# Nanobody design against a bacterial DUF4258 domain-containing protein

The site on this bacterial DUF4258 domain-containing protein poses a mixed chemical problem. Its strands expose aromatic and aliphatic side chains, while the neighbouring loops offer charged groups and open backbone. A binder has to cover the greasy surface without leaving the polar groups unpartnered.

Target sequence: MARGGEYSIPDSVRDRRGHWIYLTWERWEHIFDEHPEVRDYKHHVFEAIRRGRRFQDSIRPDVYLYYQDRADLPRGNTTVVVVVRFGYNQDATENNFILTAYYVMRRRATSR

Starting nanobody (VHH): QVQLVESGGGLVQAGDSLRLACAASGITLSNGAIGWFRQAPGKEREYIARIFMIFGTTYYADSVKGRYTISRDNAKNTAYLQMNSLKPEDTANYYCAAGSIAGRLRSESDYAYWGQGTQVTVSS

The predicted pose of the binder on its target:
């Protein structure tokens, strides 16, 4: 009989607006494959959701981008970015999950 | 009511530079991404560059890397494509397109809104 707990409960975090947002094993594997620089820094991802700024995607109204500037990122990166899909289950409960996360180096907008 | 309008195309000589602009209305670009594509006569449309408007993070296809630079001005709701060292094979209709930050943004199907194109012609 398999014991629950080690792969059956995703990690989750609550944002400033009270929404629970979870990270599945499959999405973490995707993040790690595409953005290995976040491998040891899952807490950066959760902290960006807990404390970071949030913007709705221009195209997909169910997608939000959370970001947080940090001084402790590798390779000159300045900002943690987390992309979250907001939705609902069939029973109308919330179903909000992390799609991807990565670091960026913010570039100043320039008119040149 | 979303519109993307390219401008800055024209006829130039090989070795010249051009700067294209993609101005948007009905949508705020700073929360999305702008991609640039081109289509030469008789050929399929080619993905060439993309920028995340809020962060300025860019991607370039190998065919244009080093010669083209994409940039943005969020205050003007506009993205730019600087094209240097132009060659006759750069002759094409150039399109900008707007896509979701959640997408891979590597193919035409990743972009929801499209401009009508601006022609660039490079003579020898």
């Amino acid at each position: 009989m398999a014991r629950g707990g080690e792969y059956s409960i995703p990690d989750s975090v609550r944002d400033r607006r009270g929404h629970w947002i979870y990270l599945t094993w499959e999405r973490w594997e995707h993040i790690f494959d595409e953005h290995p620089e976040v491998r040891d820094y899952k807490h950066h991802v959760f902290e960006a959701i807990r404390r970071g700024r949030r913007f709705q995607d221009s195209i997909r109204p169910d997608v939000y981008l959370y970001y947080q500037d940090r001084a402790d990122l590798p390779r000159g990166n300045t900002t943690v970015v987390v992309v979250v899909r907001f939705g609902y289950n069939q029973d109308a409960t919330e179903n909000n999950f992390i799609l991807t996360a990565y670091y960026v180096m913010r570039r100043r907008a320039t008119s040149r | 009511q979303v519109q993307l309008v390219e401008s800055g195309g024209g006829l130039v000589q090989a070795g010249d530079s051009l700067r294209l602009a993609c101005a948007a209305s009905g949508i705020t670009l700073s929360n999305g991404a702008i991609g640039w594509f081109r289509q030469a006569p008789g050929k399929e449309r080619e993905y060439i560059a993309r920028i995340f408007m809020i962060f300025g993070t860019t991607y370039y296809a190998d065919s244009v890397k080093g010669r083209y630079t994409i940039s943005r001005d969020n205050a003007k709701n506009t993205a730019y494509l600087q094209m240097n060292s132009l060659k006759p094979e750069d002759t094409a209709n150039y399109y900008c397109a707007a896509g979701s930050i959640a997408g891979r943004l590597r193919s035409e199907s990743d972009y929801a809104y499209w401009g009508q194109g601006t022609q660039v012609t490079v003579s020898s």

All structures and binding effects here are computed predictions, not measurements. Numbering runs sequentially along each chain rather than following an antibody scheme. Edits always refer to the binder, and each mutant is built on the current lead and compared with it.

Mutant 1. G32A adds a methyl group in CDR1, where the glycine backbone hydrogen-bonds to target S58. The edit is expected to strengthen the complex, and it enters the lead. A32 only grazes S58, and both its backbone bond and one from binder N31 to S58 disappear, while binder I101 gains contact with target F55. Alanine may steady the loop, since its own contacts do not explain the gain.

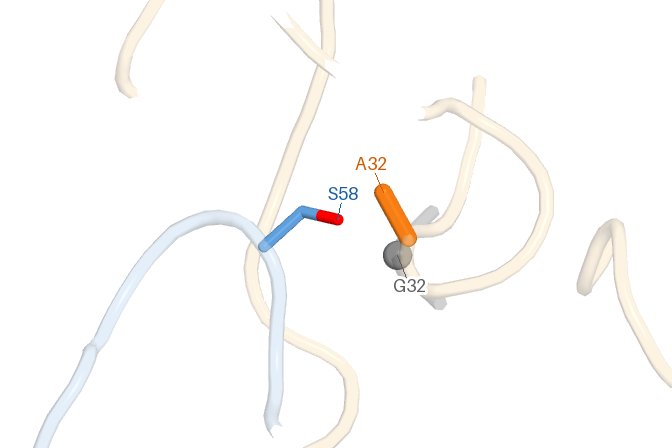
G32A beside target S58, with the old side chain in gray, the new one in orange and the target in blue. The close-ups each come from a single predicted structure, whose polar contacts are dashed; the text follows the consensus of the predictions, so the two can differ.

Mutant 2. F55V/Y113G shrinks two aromatics. Binder F55 in CDR2 lies against target L65, Y67, V81, V104 and R106, and Y113 in CDR3 rests on target I59. This binder is predicted to bind far more weakly than the current lead. No reliable pose emerges. Lost hydrophobic surface is the likely cause, though neither edit can be blamed alone.

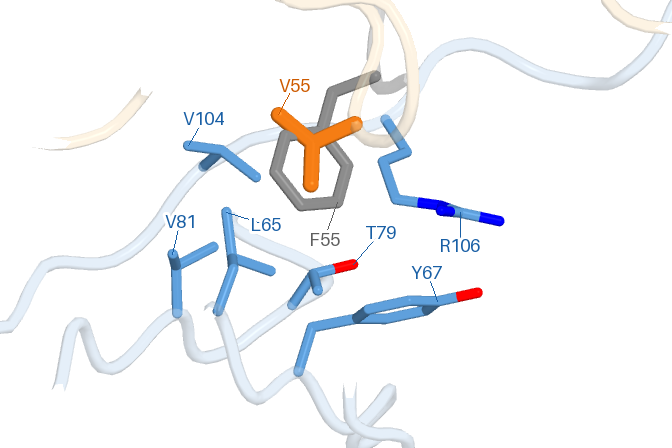
F55V with target L65, Y67, T79, V81, V104 and R106.

Mutant 3. N31T/S100Y alters two polar contacts. N31 in CDR1 touches target F55 and hydrogen-bonds to the backbone of Q56 and S58, while S100 in CDR3 hydrogen-bonds to target D57 and sits against I59 and R60. With this pair, binding is expected to fall sharply. The complex cannot be modelled with confidence. Tyrosine may be too large for the serine's place, but threonine could also contribute.

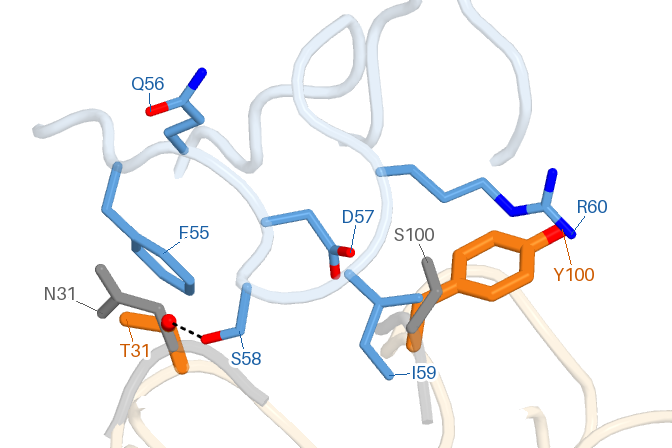
N31T/S100Y with target F55, Q56, D57, S58, I59 and R60.

Mutant 4. A102S adds a hydroxyl in CDR3, where alanine lightly brushes target D57, V63, V83 and L99. The variant is predicted to be about equivalent to the current lead and is not kept. Serine is just as loosely held, near target D57, R60, V63 and V83, which probably explains the indifference. Elsewhere, binder T57 gains a hydrogen bond to the target M105 backbone.

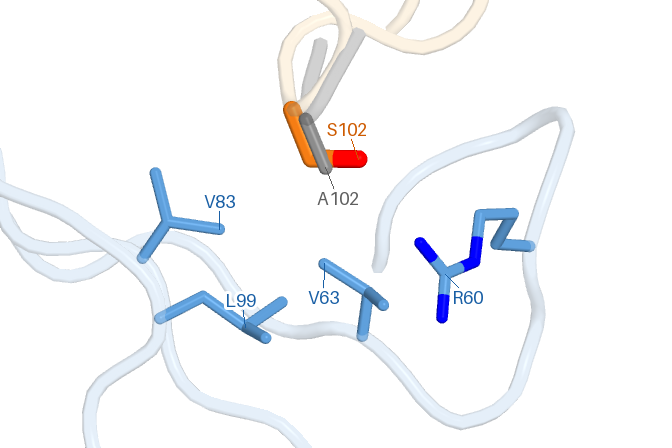
A102S with target R60, V63, V83 and L99.

Mutant 5. I54V/S100Y shortens a CDR2 isoleucine that touches target F55 and Y67, and again replaces the serine bonded to target D57. The prediction places it far below the current lead. There is no dependable pose. Sharing S100Y with mutant 3 makes the tyrosine the main suspect, and the effect of I54V stays unknown.

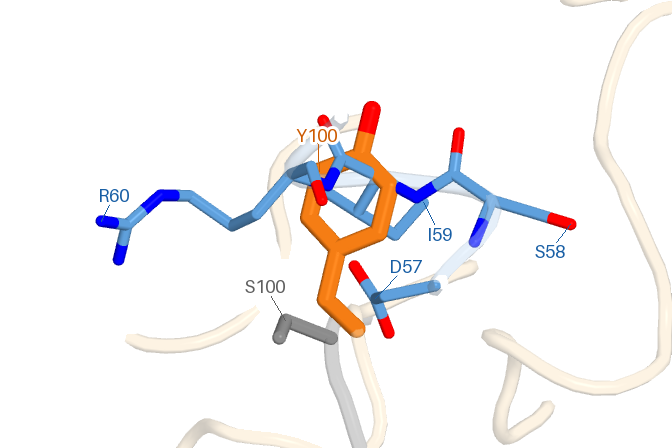
S100Y overlaid on the lead's pose, with target D57, S58, I59 and R60.

Mutant 6. G99M gives a long side chain to a CDR3 glycine that just reaches target I59. With it in place, the target is predicted to be engaged less well. Methionine makes no closer contact with I59, although the bond from binder T57 to target M105 reappears. The contacts do not explain the loss; the loop may need glycine's flexibility or small size.

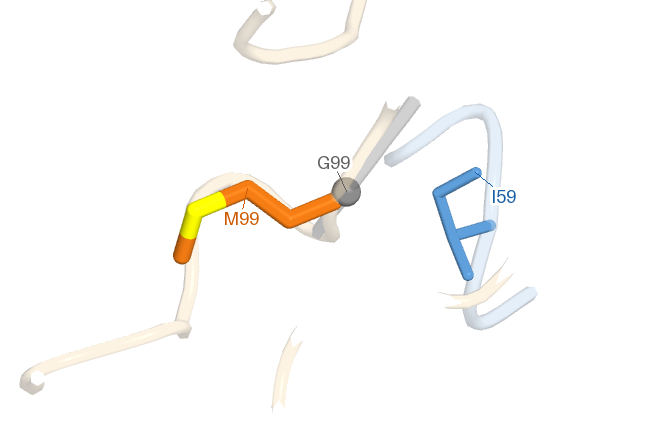
G99M beside target I59.

Mutant 7. A112D puts a charge in CDR3, where alanine only skims target I59. The edit is expected to strengthen the complex and joins the lead. D112 settles against I59, binder F52 gains target V104, and binder T57 bonds to the target M105 backbone. Binder F55 loses target L65, and binder I101 stops leaning on target D57. Aspartate may suit this arginine-rich target, but it forms no salt bridge, so a small repositioning is also plausible.

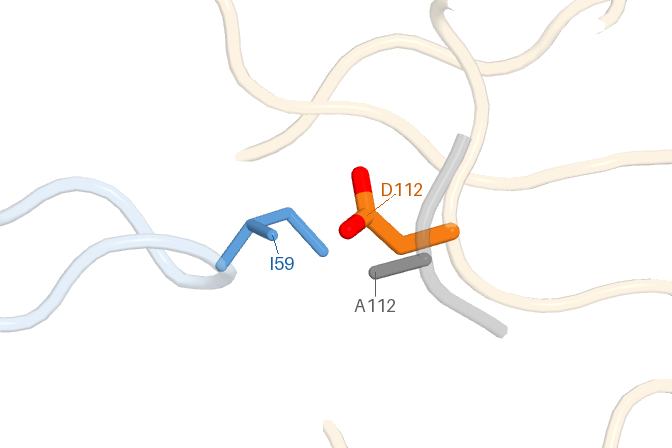
A112D beside target I59.

Mutant 8. I101L/A102L changes two CDR3 neighbours. I101 contacts target F55 and L65 and makes a backbone hydrogen bond to target D57, while A102 touches target V83. This binder is predicted to bind more strongly, and both edits carry forward. L101 keeps those contacts and adds a backbone bond to target Y102, L102 reaches target L99 as well as V83, and binder R104 meets target E34. A better-seated CDR3 is the likely reason, with the credit undivided.

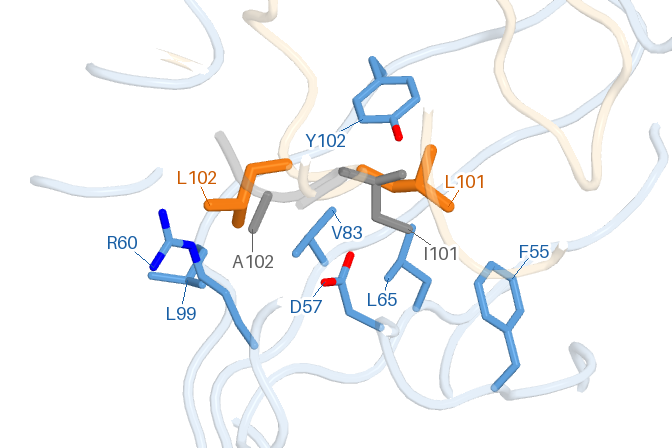
I101L/A102L with target F55, D57, R60, L65, V83, L99 and Y102.

Mutant 9. N31G removes a side chain that touches target F55 and S58 and bonds to the Q56 backbone. Binding is expected to stay about level, so the lead keeps N31. Glycine gives up those contacts but retains the backbone-to-backbone bond with target S58 and adds another to that residue. The main chain appears able to do the work here.

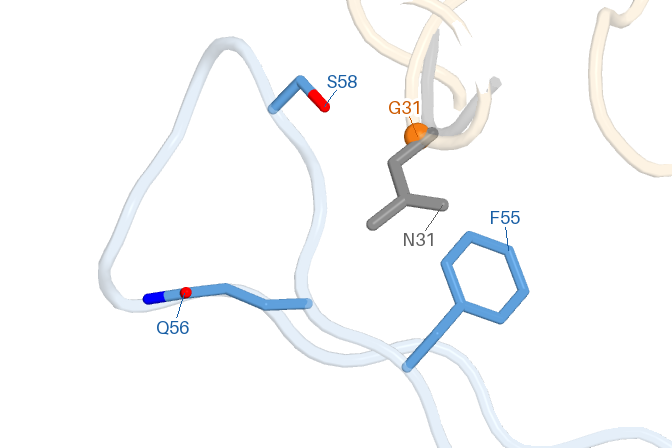
N31G with target F55, Q56 and S58.

Mutant 10. S100L replaces only the serine that bonds to target D57 beside I59 and R60. The variant is predicted to be a severely compromised binder. No trustworthy pose is found. Leucine adds bulk and cannot hydrogen-bond through its side chain. Together with the tyrosine mutants, this suggests that the position needs a small polar residue.

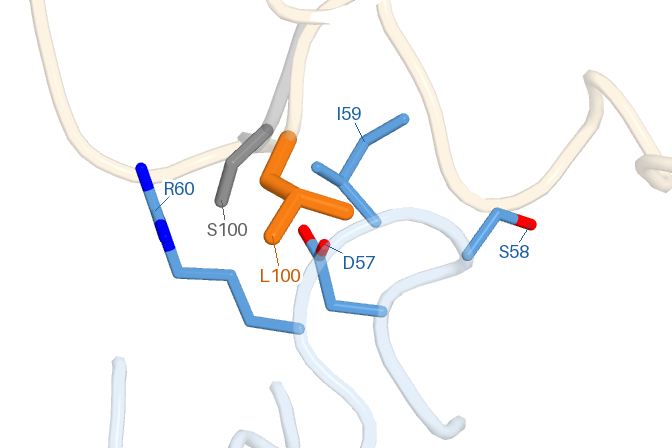
S100L overlaid on the lead's pose, with target D57, S58, I59 and R60.

Mutant 11. A32S adds a hydroxyl to the alanine that grazes target S58. The prediction puts it level with the current lead, which keeps A32. Serine touches target I59, and binder N31 regains a backbone bond to target S58. These additions bring no clear benefit, suggesting that either small side chain serves.

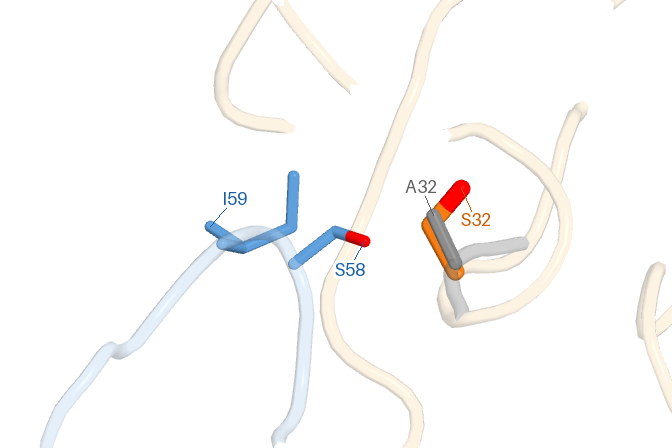
A32S with target S58 and I59.

Mutant 12. T57D/L102S edits CDR2 and CDR3. T57 touches target V104 and bonds to the M105 backbone, while L102 lies against target V83 and L99. With both edits in place, the target is predicted to be engaged better, and this becomes the lead. Binder D57 keeps the threonine's contacts, and S102 only brushes its surroundings. The contacts do not account for the gain. Negative charge near target R106 to R108 may help, but neither edit is tested alone here.

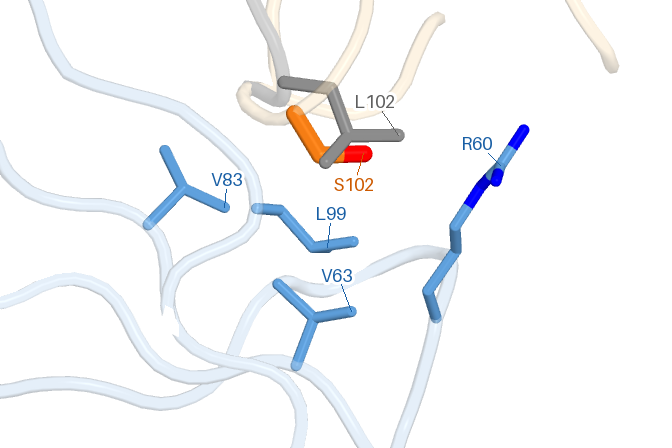
L102S with target R60, V63, V83 and L99.

Mutant 13. R104H/D112A changes two charged CDR3 residues. R104 forms a salt bridge with target E34, and D112 rests on target I59. The pair is expected to leave the complex about unchanged and is not adopted. Histidine still hydrogen-bonds to E34, while alanine mostly withdraws from I59. A hydrogen bond may suffice at E34, and D112 may matter less in this background, though opposing effects could cancel.

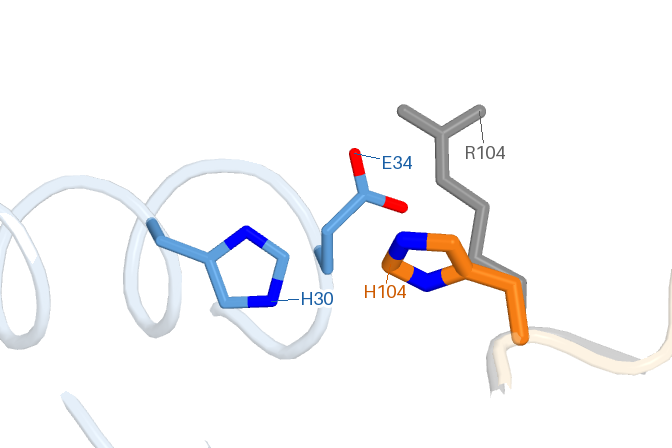
R104H with target H30 and E34.

Mutant 14. I27N replaces a CDR1 isoleucine lying against target S58 and I59. This binder is predicted to bind about as strongly as the current lead, which stays. Asparagine makes no lasting target contact, but binder N31 picks up target D57 and binder A32 picks up I59. These neighbours may compensate for a peripheral contact.

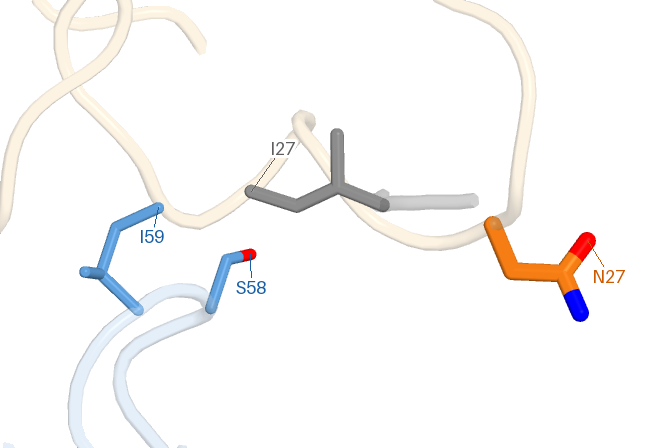
I27N with target S58 and I59.

Mutant 15. T28S/F55Y removes a methyl in CDR1 and adds a hydroxyl in CDR2. The T28 backbone bonds to target S58. Binder F55 contacts target F55, Y67, V81, V104 and R106 and pairs backbones with R107. Binding is expected to decrease. Both backbone bonds survive, but the tyrosine loses target Y67 and R106. Its hydroxyl may fit poorly in this largely nonpolar patch, although T28S cannot be excluded.

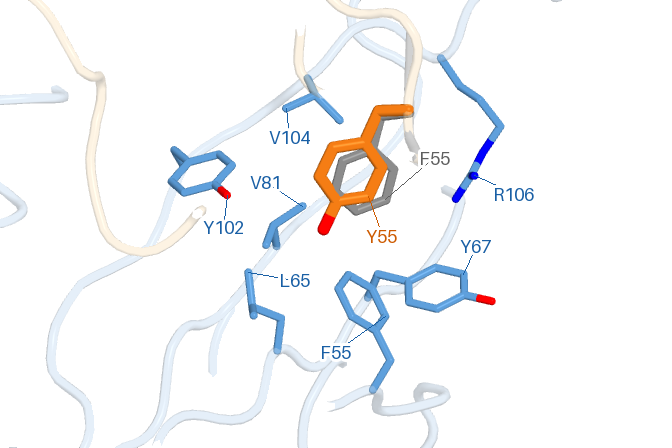
F55Y with target F55, L65, Y67, V81, Y102, V104 and R106.

Mutant 16. D57Y/S102G replaces the binder aspartate that touches target V104 and bonds to the M105 backbone, along with the loosely held CDR3 serine. The variant is predicted to be about equivalent to the current lead and is not kept. Tyrosine trades the hydrogen bond for nonpolar contact with M105, and glycine remains marginal to the interface. Both positions seem tolerant, and a charge at binder position 57 appears optional.

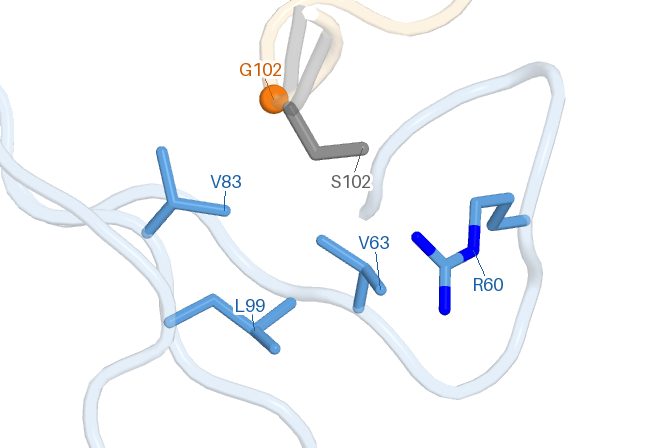
S102G with target R60, V63, V83 and L99.

Mutant 17. N31L/A32H alters adjacent CDR1 residues. N31 engages target F55, Q56 and S58, while A32 skims target S58 and I59. The prediction places it far below the current lead. No convincing pose results. Since glycine at 31 and serine at 32 are each tolerated, crowding against the target loop is a plausible cause, from either edit or both.

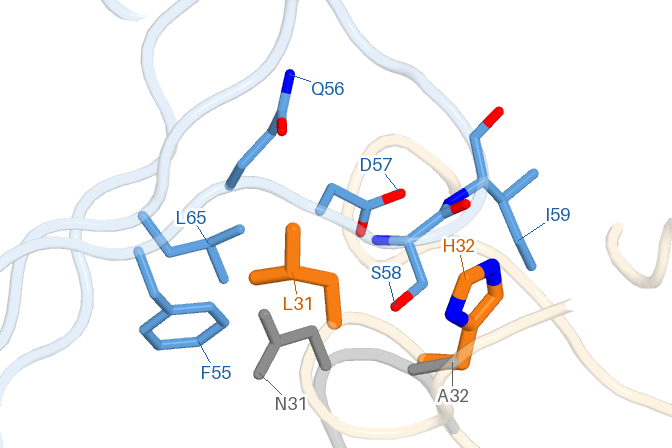
N31L/A32H overlaid on the lead's pose, with target F55, Q56, D57, S58, I59 and L65.

The best design overall is mutant 12, which differs from the start by G32A/T57D/I101L/A102S/A112D. It is predicted to bind far better than the starting nanobody, with a confidently modelled interface.

Final sequence: QVQLVESGGGLVQAGDSLRLACAASGITLSNAAIGWFRQAPGKEREYIARIFMIFGDTYYADSVKGRYTISRDNAKNTAYLQMNSLKPEDTANYYCAAGSLSGRLRSESDYDYWGQGTQVTVSS

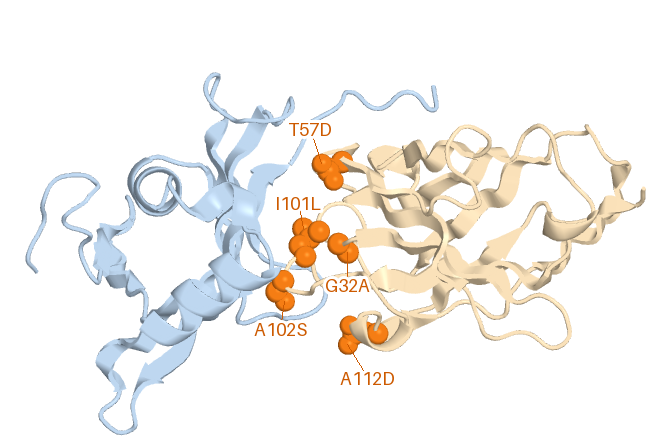
The whole final complex, with the target in pale blue, the binder in pale orange and the side chains that differ from the start as orange spheres.

The predictions favor a binder that fits closely around the target loop from D57 to R60 and covers the nonpolar strands beside it. At the loop, they favor serine at binder position 100 to bond with target D57, glycine at 99, alanine or serine at 32, and a CDR1 backbone that can bond to target S58. Over the strands, they favor phenylalanine at binder position 55 and an aliphatic residue such as leucine at 101, against target F55 and L65. Binder Y113 and D112 cover target I59, and either arginine or histidine at binder 104 can partner target E34.

Binder positions 27, 57 and 102 appear to allow more freedom. The changes to avoid are bulk at binder 99 or 100, larger or greasier residues at 31 and 32 together, and probably any trimming or added hydroxyl at the binder's F55.